Nanobody variants against a TIGR03067 domain-containing protein from Opitutaceae

Target sequence: MIDGIWEPQGAEFGGQAVPPPGLVMLIEADRYTITRESGERDEGRIEISGDGSAGWHEIDIVCEQGAGAGQRLRAIMRRRGNLLQLCYHAEENGERPQAFVSRRGSLAVLVRYRRIGDG

Starting nanobody, numbered sequentially along the chain: QVKLQESGGGLVQPGESLTLSCAVSVRNITFDAMGWYRQAPGKQREMVASIYLSGIIHYLDSVKGRFTVSRDNTKNTVKLQMNSLKPEDTAIYYCNALTGANSFFNVYWGQGTQVTVSS

Predicted complex (target, then binder):
């Protein structure tokens, strides 16, 4: 269960910290809505492809509206209290990440979110 | 949509120089990372140079001191100056760009440009 309002705290790509995205992400059941500082919105679905027994979930992010519309991203996700980690392959149809890390030369993007409210 | 177009590849002799350039089809997006990857026949794609919005630059060890990456955020271009080229630098070179402004974006890739250093 990952419903809520989430705000990015940090992000990593290629073994380097990058600025966290300026956005708020609402998750309601299997849908997400991203509202950017610009006022632009992205929407889509989160599809779970594993059972979560390892303490984290294999998910696909299905982008339906916004700049990434039509893309499917392969990701892993875990929640620890008010912290949510998302690691996704930056290339569509790329290999699903196997750990919550973005190493030098990697195409994985790691984003850390803090829960800031209820949906 | 976002499209990346490489230019500047070609056939050169060892010790010569080439400048690769990559143009991005949009100008209203600030990319957190831009860079160059290469793929030689029968090998996996590898990072050659990455340049981050923070100003941090990463190079593949074997090209350090010979290659210089730069970016122009006004034009959304990234360039790779390749000096002292060696036959082992022969590969298809791909530019890429990443925006963390949408945490569900893929890394964007160009179609590639061939660099061949005669042996």
């Amino acid at each position: 269960m990952i419903d809520g309002i989430w705000e990015p705290q940090g992000a990593e790509f290629g073994g380097q910290a990058v600025p966290p995205p300026g956005l708020v992400m609402l998750i309601e059941a299997d849908r997400y809505t991203i509202t950017r500082e610009s006022g632009e919105r992205d929407e889509g679905r989160i599809e779970i492809s594993g059972d979560g027994s390892a303490g984290w979930h294999e998910i696909d992010i299905v982008c339906e509206q916004g700049a990434g519309a039509g893309q499917r991203l392969r990701a892993i996700m875990r929640r620890r209290g008010n912290l949510l980690q998302l690691c996704y392959h930056a290339e569509e149809n790329g290999e699903r990440p196997q750990a919550f890390v973005s190493r030098r030369g990697s195409l994985a993007v790691l984003v850390r979110y803090r829960r800031i409210g209820d949906g | 949509q976002v499209k990346l177009q490489e230019s500047g590849g070609g056939l050169v002799q060892p010790g010569e120089s080439l400048t690769l350039s990559c143009a991005v089809s949009v100008r209203n997006i600030t990319f957190d990372a831009m860079g160059w990857y290469r793929q030689a026949p029968g090998k996996q794609r590898e990072m050659v140079a990455s340049i981050y919005l923070s100003g941090i630059i990463h190079y593949l060890d074997s090209v350090k001191g010979r290659f210089t990456v730069s970016r122009d955020n006004t034009k959304n271009t990234v360039k790779l100056q390749m000096n002292s080229l060696k036959p082992e630098d022969t590969a298809i070179y791909y530019c890429n760009a990443l925006t963390g402004a949408n945490s569900f974006f893929n890394v964007y890739w160009g179609q590639g440009t061939q660099v061949t250093v005669s042996s």

All structures and outcomes described here were computed, and none was measured in an experiment.

1. The first mutant carried p.Ser103Tyr in the binder's CDR3. Ser103 had hydrogen-bonded to target Tyr113 and, through its backbone, to target Tyr88. The complex was predicted to form about as readily as before. The mutant could not be placed reliably, however, so the tie was hard to interpret, and the starting design remained the parent sequence.

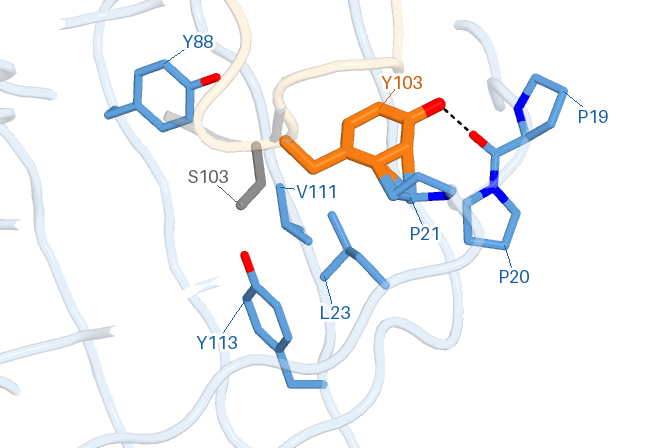
The p.Ser103Tyr swap near target Tyr88 and Tyr113, with the old side chain gray, the new one orange and target residues blue. These views use one predicted model apiece and draw its polar contacts as dashes; the discussion ignores those that don't recur across predictions.

2. In p.Ala33Gly/p.Asn102His, CDR1's Ala33 had grazed target Phe13, while CDR3's Asn102 had lain loosely against target Leu23, Ile34, Arg36, Ala67 and Tyr88. The pair rendered the binder less potent in the prediction and was dropped. Its position was uncertain; glycine may have loosened CDR1, or histidine may have fitted poorly.

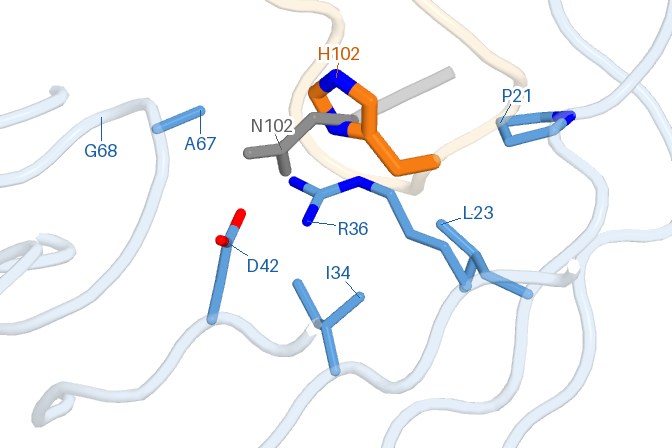
The p.Asn102His swap among target Leu23, Ile34, Arg36 and Ala67.

3. The swaps p.Tyr59Trp/p.Val107Ser altered CDR2's Tyr59, whose backbone had bonded to target Arg104, and CDR3's Val107, which had rested on target Phe13 and Ala90. With both installed, the nanobody was modelled as an inferior binder. No dependable arrangement emerged. Serine plausibly gave up a useful nonpolar contact, though tryptophan could also have been responsible.

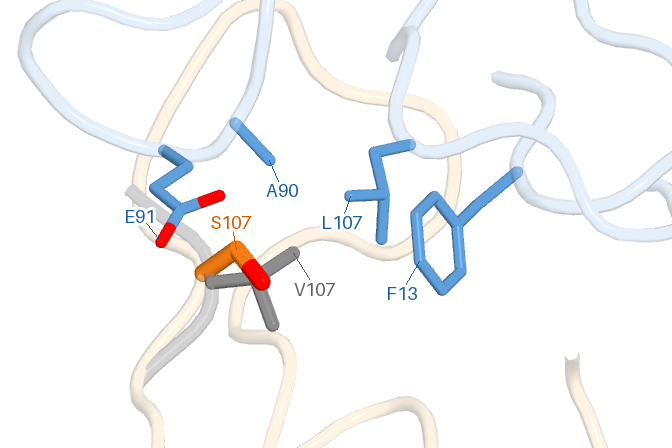
The p.Val107Ser swap, overlaid on the parent's pose, beside target Phe13 and Ala90.

4. With p.Ser103Leu, the binder again lost the serine that had bonded to target Tyr88 and Tyr113. Predicted affinity went down, and the geometry was unresolved. Leucine lacks a hydroxyl, which perhaps mattered; size alone was a poor explanation, since the larger tyrosine had tied.

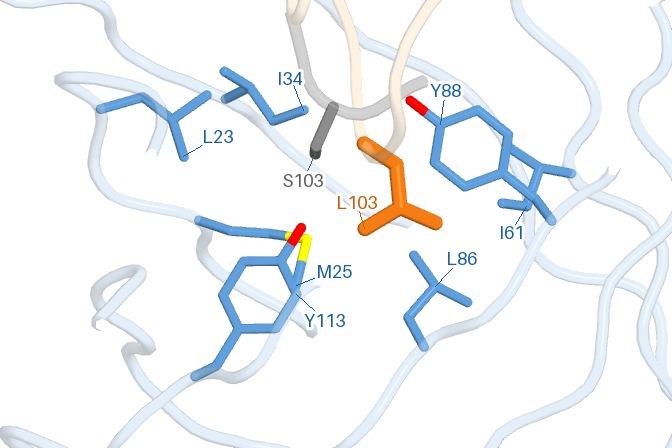
The p.Ser103Leu swap, overlaid on the parent's pose, near target Leu23, Tyr88 and Tyr113.

5. The swap p.Phe104Ser removed a CDR3 ring that had nestled among target Met25, Tyr32, Ile34, Ile61 and Leu86. The complex was expected to form about as readily, and the parent sequence stayed. Ser104 made a backbone hydrogen bond to target Tyr88, while binder Phe105 picked up target Ile34 and Ile61. The neighbouring ring apparently compensated by covering part of the vacated hydrophobic patch.

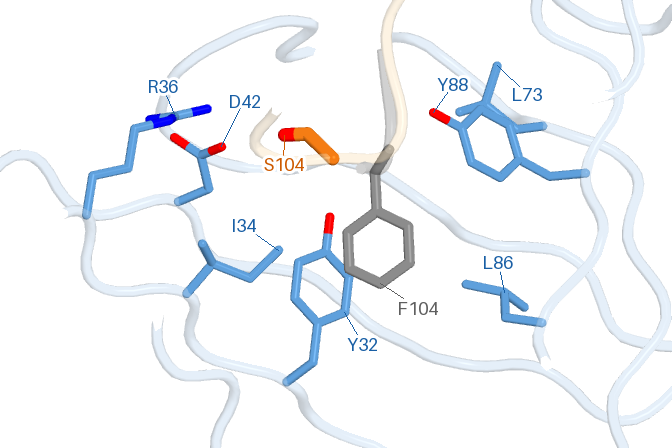
The p.Phe104Ser swap amid target Tyr32, Ile34, Leu86 and Tyr88.

6. In CDR2, p.Ile56Leu reshaped a side chain that had leaned on target Gln16. This left the binder less potent by prediction, with no trustworthy placement. Leucine branches farther from the backbone than isoleucine, but the contacts did not reveal why that should matter.

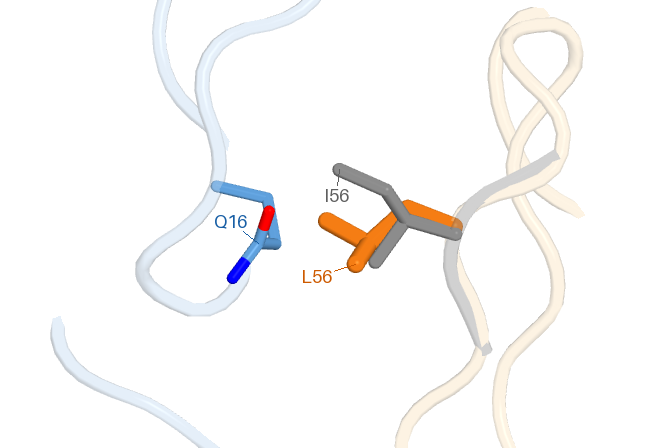
The p.Ile56Leu swap, overlaid on the parent's pose, next to target Gln16.

7. The pair p.Asp32Tyr/p.Phe104Trp enlarged CDR1's Asp32, which had touched target Pro19, and CDR3's Phe104, which had occupied the patch around target Ile61. The resulting binder was computed to be inferior. Its docking was uncertain, and crowding by either new ring was possible.

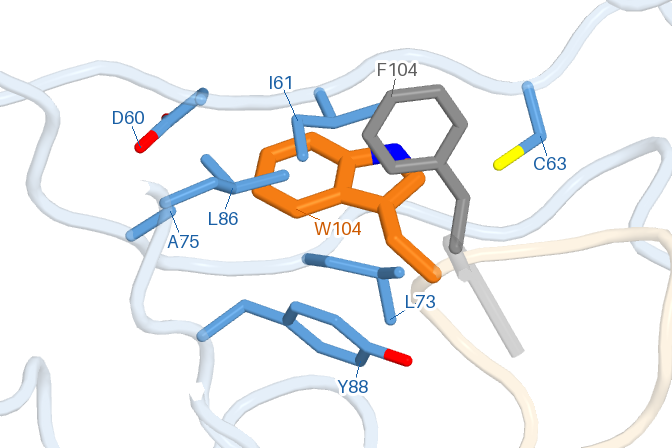
The p.Phe104Trp swap, overlaid on the parent's pose, near target Ile61, Leu73 and Tyr88.

8. The swap p.Leu98Lys replaced a CDR3 leucine that had lain against target Phe13. Modelled affinity fell, and the parent sequence again stood. No reliable structure resulted, but burying a charge in these nonpolar surroundings was probably costly.

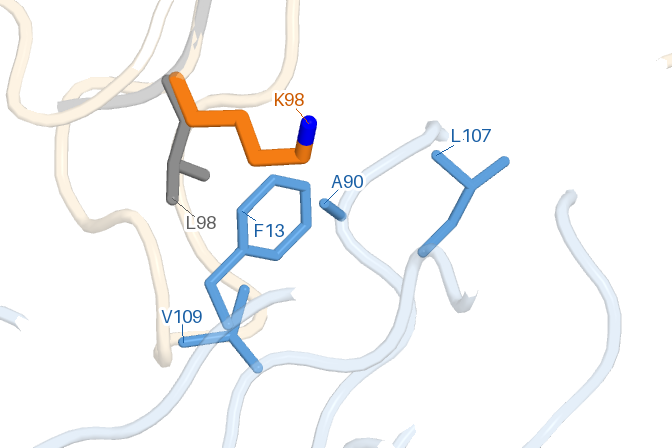
The p.Leu98Lys swap, overlaid on the parent's pose, by target Phe13, Leu107 and Val109.

9. With p.Asn102Asp, the binder gained a negative charge where asparagine had only brushed target Arg36, Ala67 and their neighbours. The complex was predicted to form far more readily, and this mutant became the parent sequence. Asp102 settled against target Ala67. Binder Ser103 traded its bond to target Tyr88 for one to target Asp42, binder His58 bonded to the backbone of target Gly14, and binder Phe104 left target Ile34. The loop seemed to have reseated, perhaps helped by attraction to target Arg36, although no salt bridge appeared.

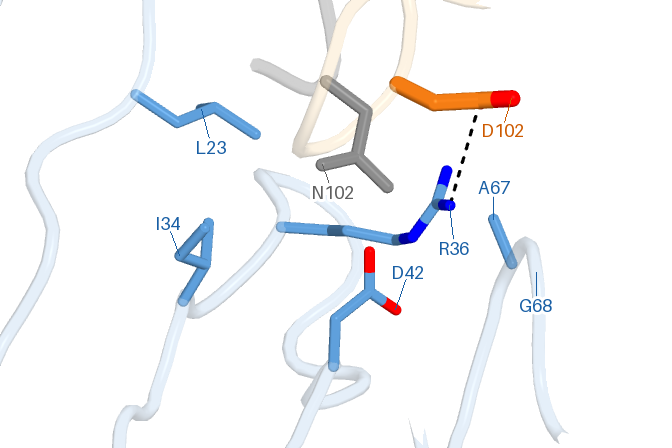
The p.Asn102Asp swap near target Arg36, Asp42 and Ala67.

10. In p.Ile56Val/p.Gly100Asn, binder Ile56 had contacted target Gln16, and CDR3's Gly100 had scarcely reached target Pro21. The swaps rendered the binder more potent in the model, and both entered the parent sequence. Val56 kept the Gln16 contact, while Asn100 lay against target Pro21 and bonded to the backbone of target Pro19. Binder Val107 formed a backbone bond with target Ala90 and binder Phe104 regained target Ile34, though binder His58 lost target Gly14 and Gln16. Proline-rich loops offer backbone carbonyls that suit an amide donor, but this pair could not apportion the credit.

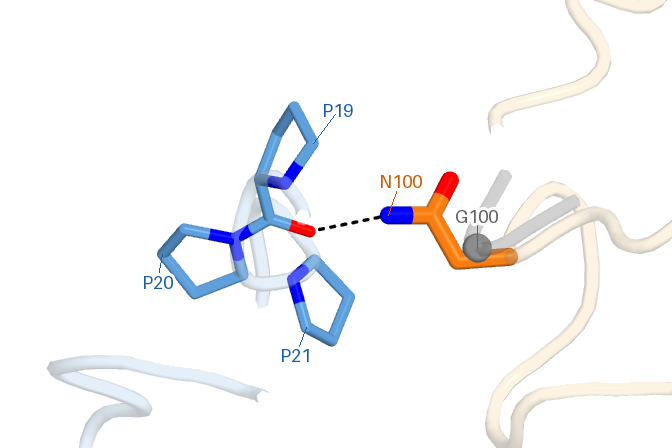
The p.Gly100Asn swap beside target Pro19, Pro20 and Pro21.

11. The mutant p.Val56Thr/p.Asn100Gly changed the binder's valine against target Gln16 and its asparagine bonded to target Pro19. It was predicted to be an inferior binder and was set aside. Thr56 still met Gln16, but Gly100 only skimmed target Pro21, and bonds from binder Tyr37 and Val107 to target Gly105 and Ala90, respectively, disappeared. Losing the amide was a plausible cause, though threonine may have contributed.

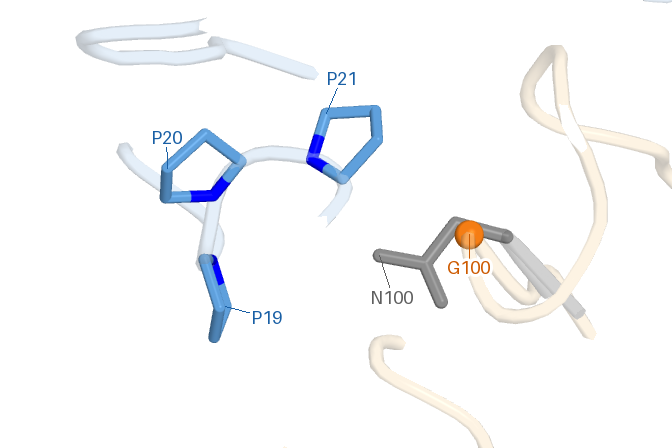
The p.Asn100Gly swap beside target Pro19, Pro20 and Pro21.

12. The swap p.Leu98Ile rebranched the binder side chain resting on target Phe13. Computed affinity declined. Ile98 still reached Phe13, and binder Asn100 gained a bond to target Pro20's backbone, but binder Val107 lost both Phe13 and its bond to target Ala90. Together with the lysine result, this suggested that the site required leucine's shape as well as its hydrophobicity.

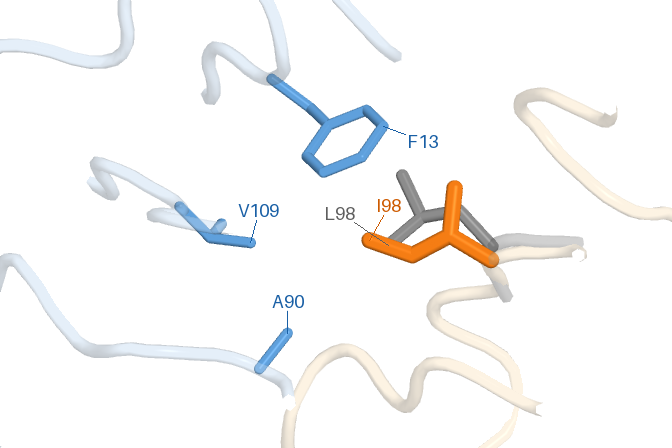
The p.Leu98Ile swap among target Phe13, Ala90 and Val109.

13. With p.Asn100Ile, a hydrocarbon replaced the binder amide that had engaged target Pro19 and Pro21. The complex was expected to form less readily. Ile100 touched target Pro21 and Val109 but could not bond to Pro19. Despite new contacts elsewhere, binder Tyr37, Tyr59 and Ala101 lost their respective bonds to target Gly105, Arg104 and Arg36. Extra nonpolar contact apparently did not repay those losses.

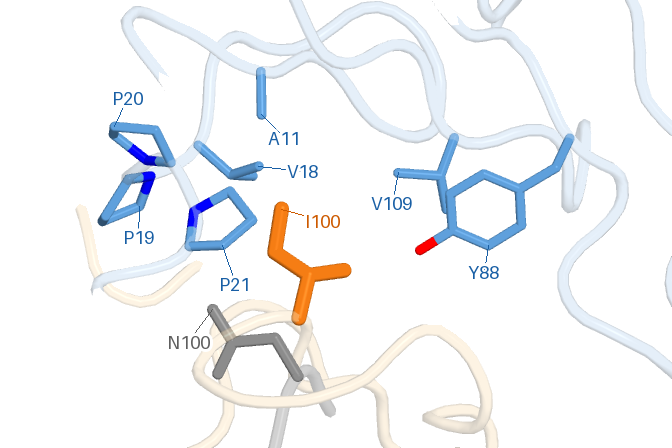
The p.Asn100Ile swap near target Pro19, Pro21 and Val109.

14. In p.Asp102Gln/p.Phe104Met, binder Asp102 had sat against target Ala67, and binder Phe104 had by now settled among target Tyr32, Ile34, Ile61, Cys63, Leu73 and Tyr88. The pair made the binder far less potent by prediction. Gln102 only grazed its neighbours, Met104 retained just Ile34, Ile61 and Tyr88, and binder Ala101 lost its bond to target Arg36. The missing charge, the thinner packing or both probably unseated CDR3.

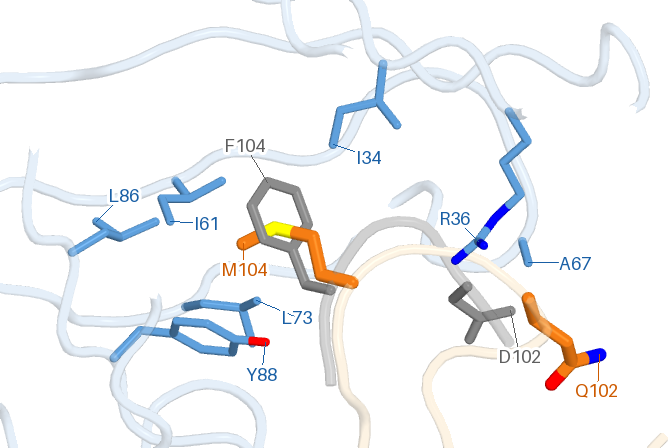
The p.Asp102Gln/p.Phe104Met swaps near target Ile34, Arg36, Ile61, Ala67 and Tyr88.

15. The pair p.Tyr52Gln/p.Ser103Val removed two binder hydroxyls. CDR2's Tyr52 had bonded to the backbone of target Phe13 and Gly14 while covering Phe13, Gln16 and Val18; Ser103 had touched target Ile34 and bonded to target Asp42. The mutant was modelled as a far inferior binder. It could not be positioned with confidence, perhaps because separate anchors had been disturbed at once.

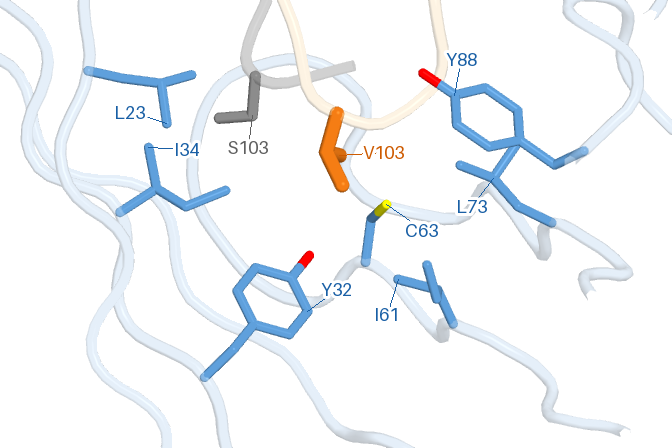
The p.Ser103Val swap, overlaid on the parent's pose, near target Tyr32, Ile34 and Tyr88.

16. The swap p.Asn100Thr shortened the binder's polar side chain at target Pro19 and Pro21. Predicted affinity dropped. Thr100 touched target Val18 instead, while binder Tyr52, Ala101 and Asp102 lost packing or bonds with target Phe13, Arg36 and Ala67, respectively. Like glycine and isoleucine, threonine made no bond to Pro19, suggesting that asparagine's reach and donor group both counted.

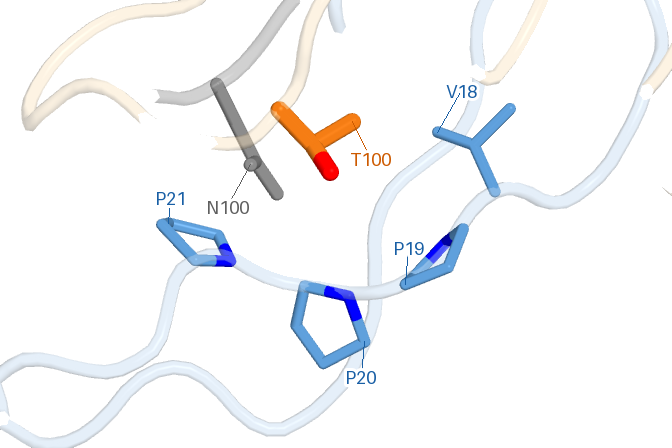
The p.Asn100Thr swap alongside target Val18, Pro19 and Pro21.

17. With p.Asn106Lys, CDR3 gained a positive charge where asparagine had lightly touched target Gln71 and Ala90. The complex was predicted to form more readily, and this mutant became the parent sequence. Lys106 made equally faint contact, so the local chemistry did not explain the gain. Elsewhere, binder Lys64 no longer lay close to target Arg104, possibly easing a repulsion.

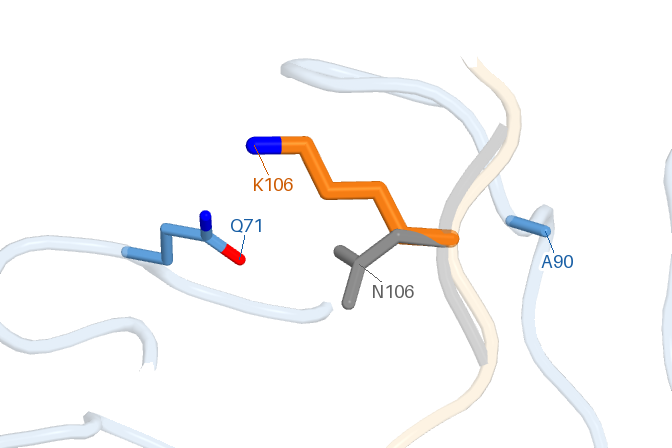
The p.Asn106Lys swap near target Gln71 and Ala90.

18. In p.Leu98Ile/p.Phe104Tyr, binder Leu98 had rested on target Phe13, and binder Phe104 had filled the hydrophobic pocket around target Ile61. The swaps rendered the binder less potent in the prediction and were discarded. Ile98 kept Phe13, but Tyr104 lost target Tyr32 and Cys63, and binder Asp32 and Met47 slipped off target Pro19 and Arg104, respectively. Tyrosine's hydroxyl may have suited the pocket poorly, yet Ile98 had already been unfavourable alone.

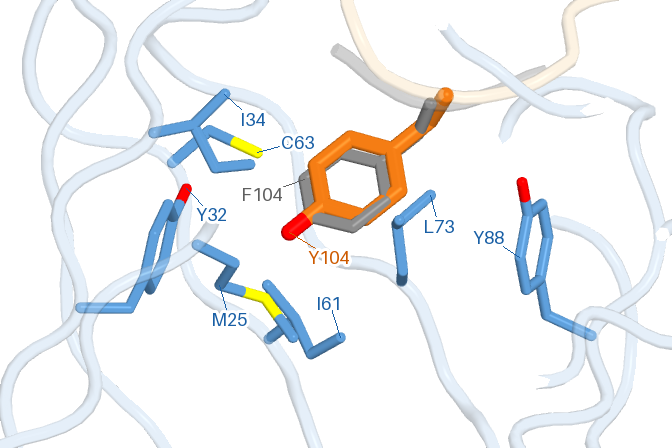
The p.Phe104Tyr swap among target Tyr32, Ile61, Cys63 and Tyr88.

The best design was mutant 17, carrying p.Ile56Val/p.Gly100Asn/p.Asn102Asp/p.Asn106Lys. It was predicted to bind far better than the starting nanobody, with a confidently modelled interface.

Final sequence: QVKLQESGGGLVQPGESLTLSCAVSVRNITFDAMGWYRQAPGKQREMVASIYLSGVIHYLDSVKGRFTVSRDNTKNTVKLQMNSLKPEDTAIYYCNALTNADSFFKVYWGQGTQVTVSS

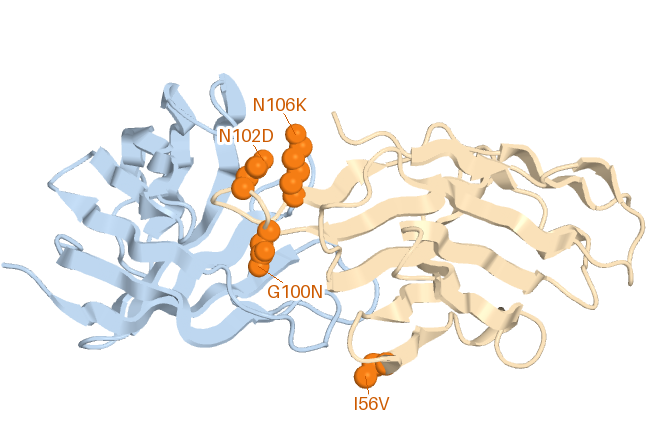
The whole final complex, with the target pale blue, the binder pale orange and side chains that differ from the start as orange spheres.

The predictions favoured an interface carried largely by CDR3. They preferred leucine at binder position 98 against target Phe13, asparagine at 100 for the backbone of target Pro19, and aspartate at 102 by target Ala67, the swap with the largest gain. Lysine at 106 helped for unclear reasons. In the final model, binder Ser103 bonded to target Asp42, Phe104 filled the pocket around target Ile61, Phe105 covered target Val18, Tyr88 and Val109, and Val107 met target Phe13 and Ala90. Outside CDR3, binder Tyr52 gripped the target's Phe13 loop and Val56 touched target Gln16. Framework Arg45 and Asp61 formed salt bridges with target Glu91 and Arg104, respectively, though neither was tested.

The predictions disfavoured lysine or isoleucine at binder position 98, isoleucine or threonine at 100, and leucine at 56 or 103. Replacing Tyr52, Phe104 or Val107 also looked risky, but that evidence came from paired swaps, and serine at 104 had been tolerated in the starting design. Overall, they favoured well-fitted nonpolar side chains on the target's hydrophobic patches, with short polar ones placed to meet its backbone and charged groups.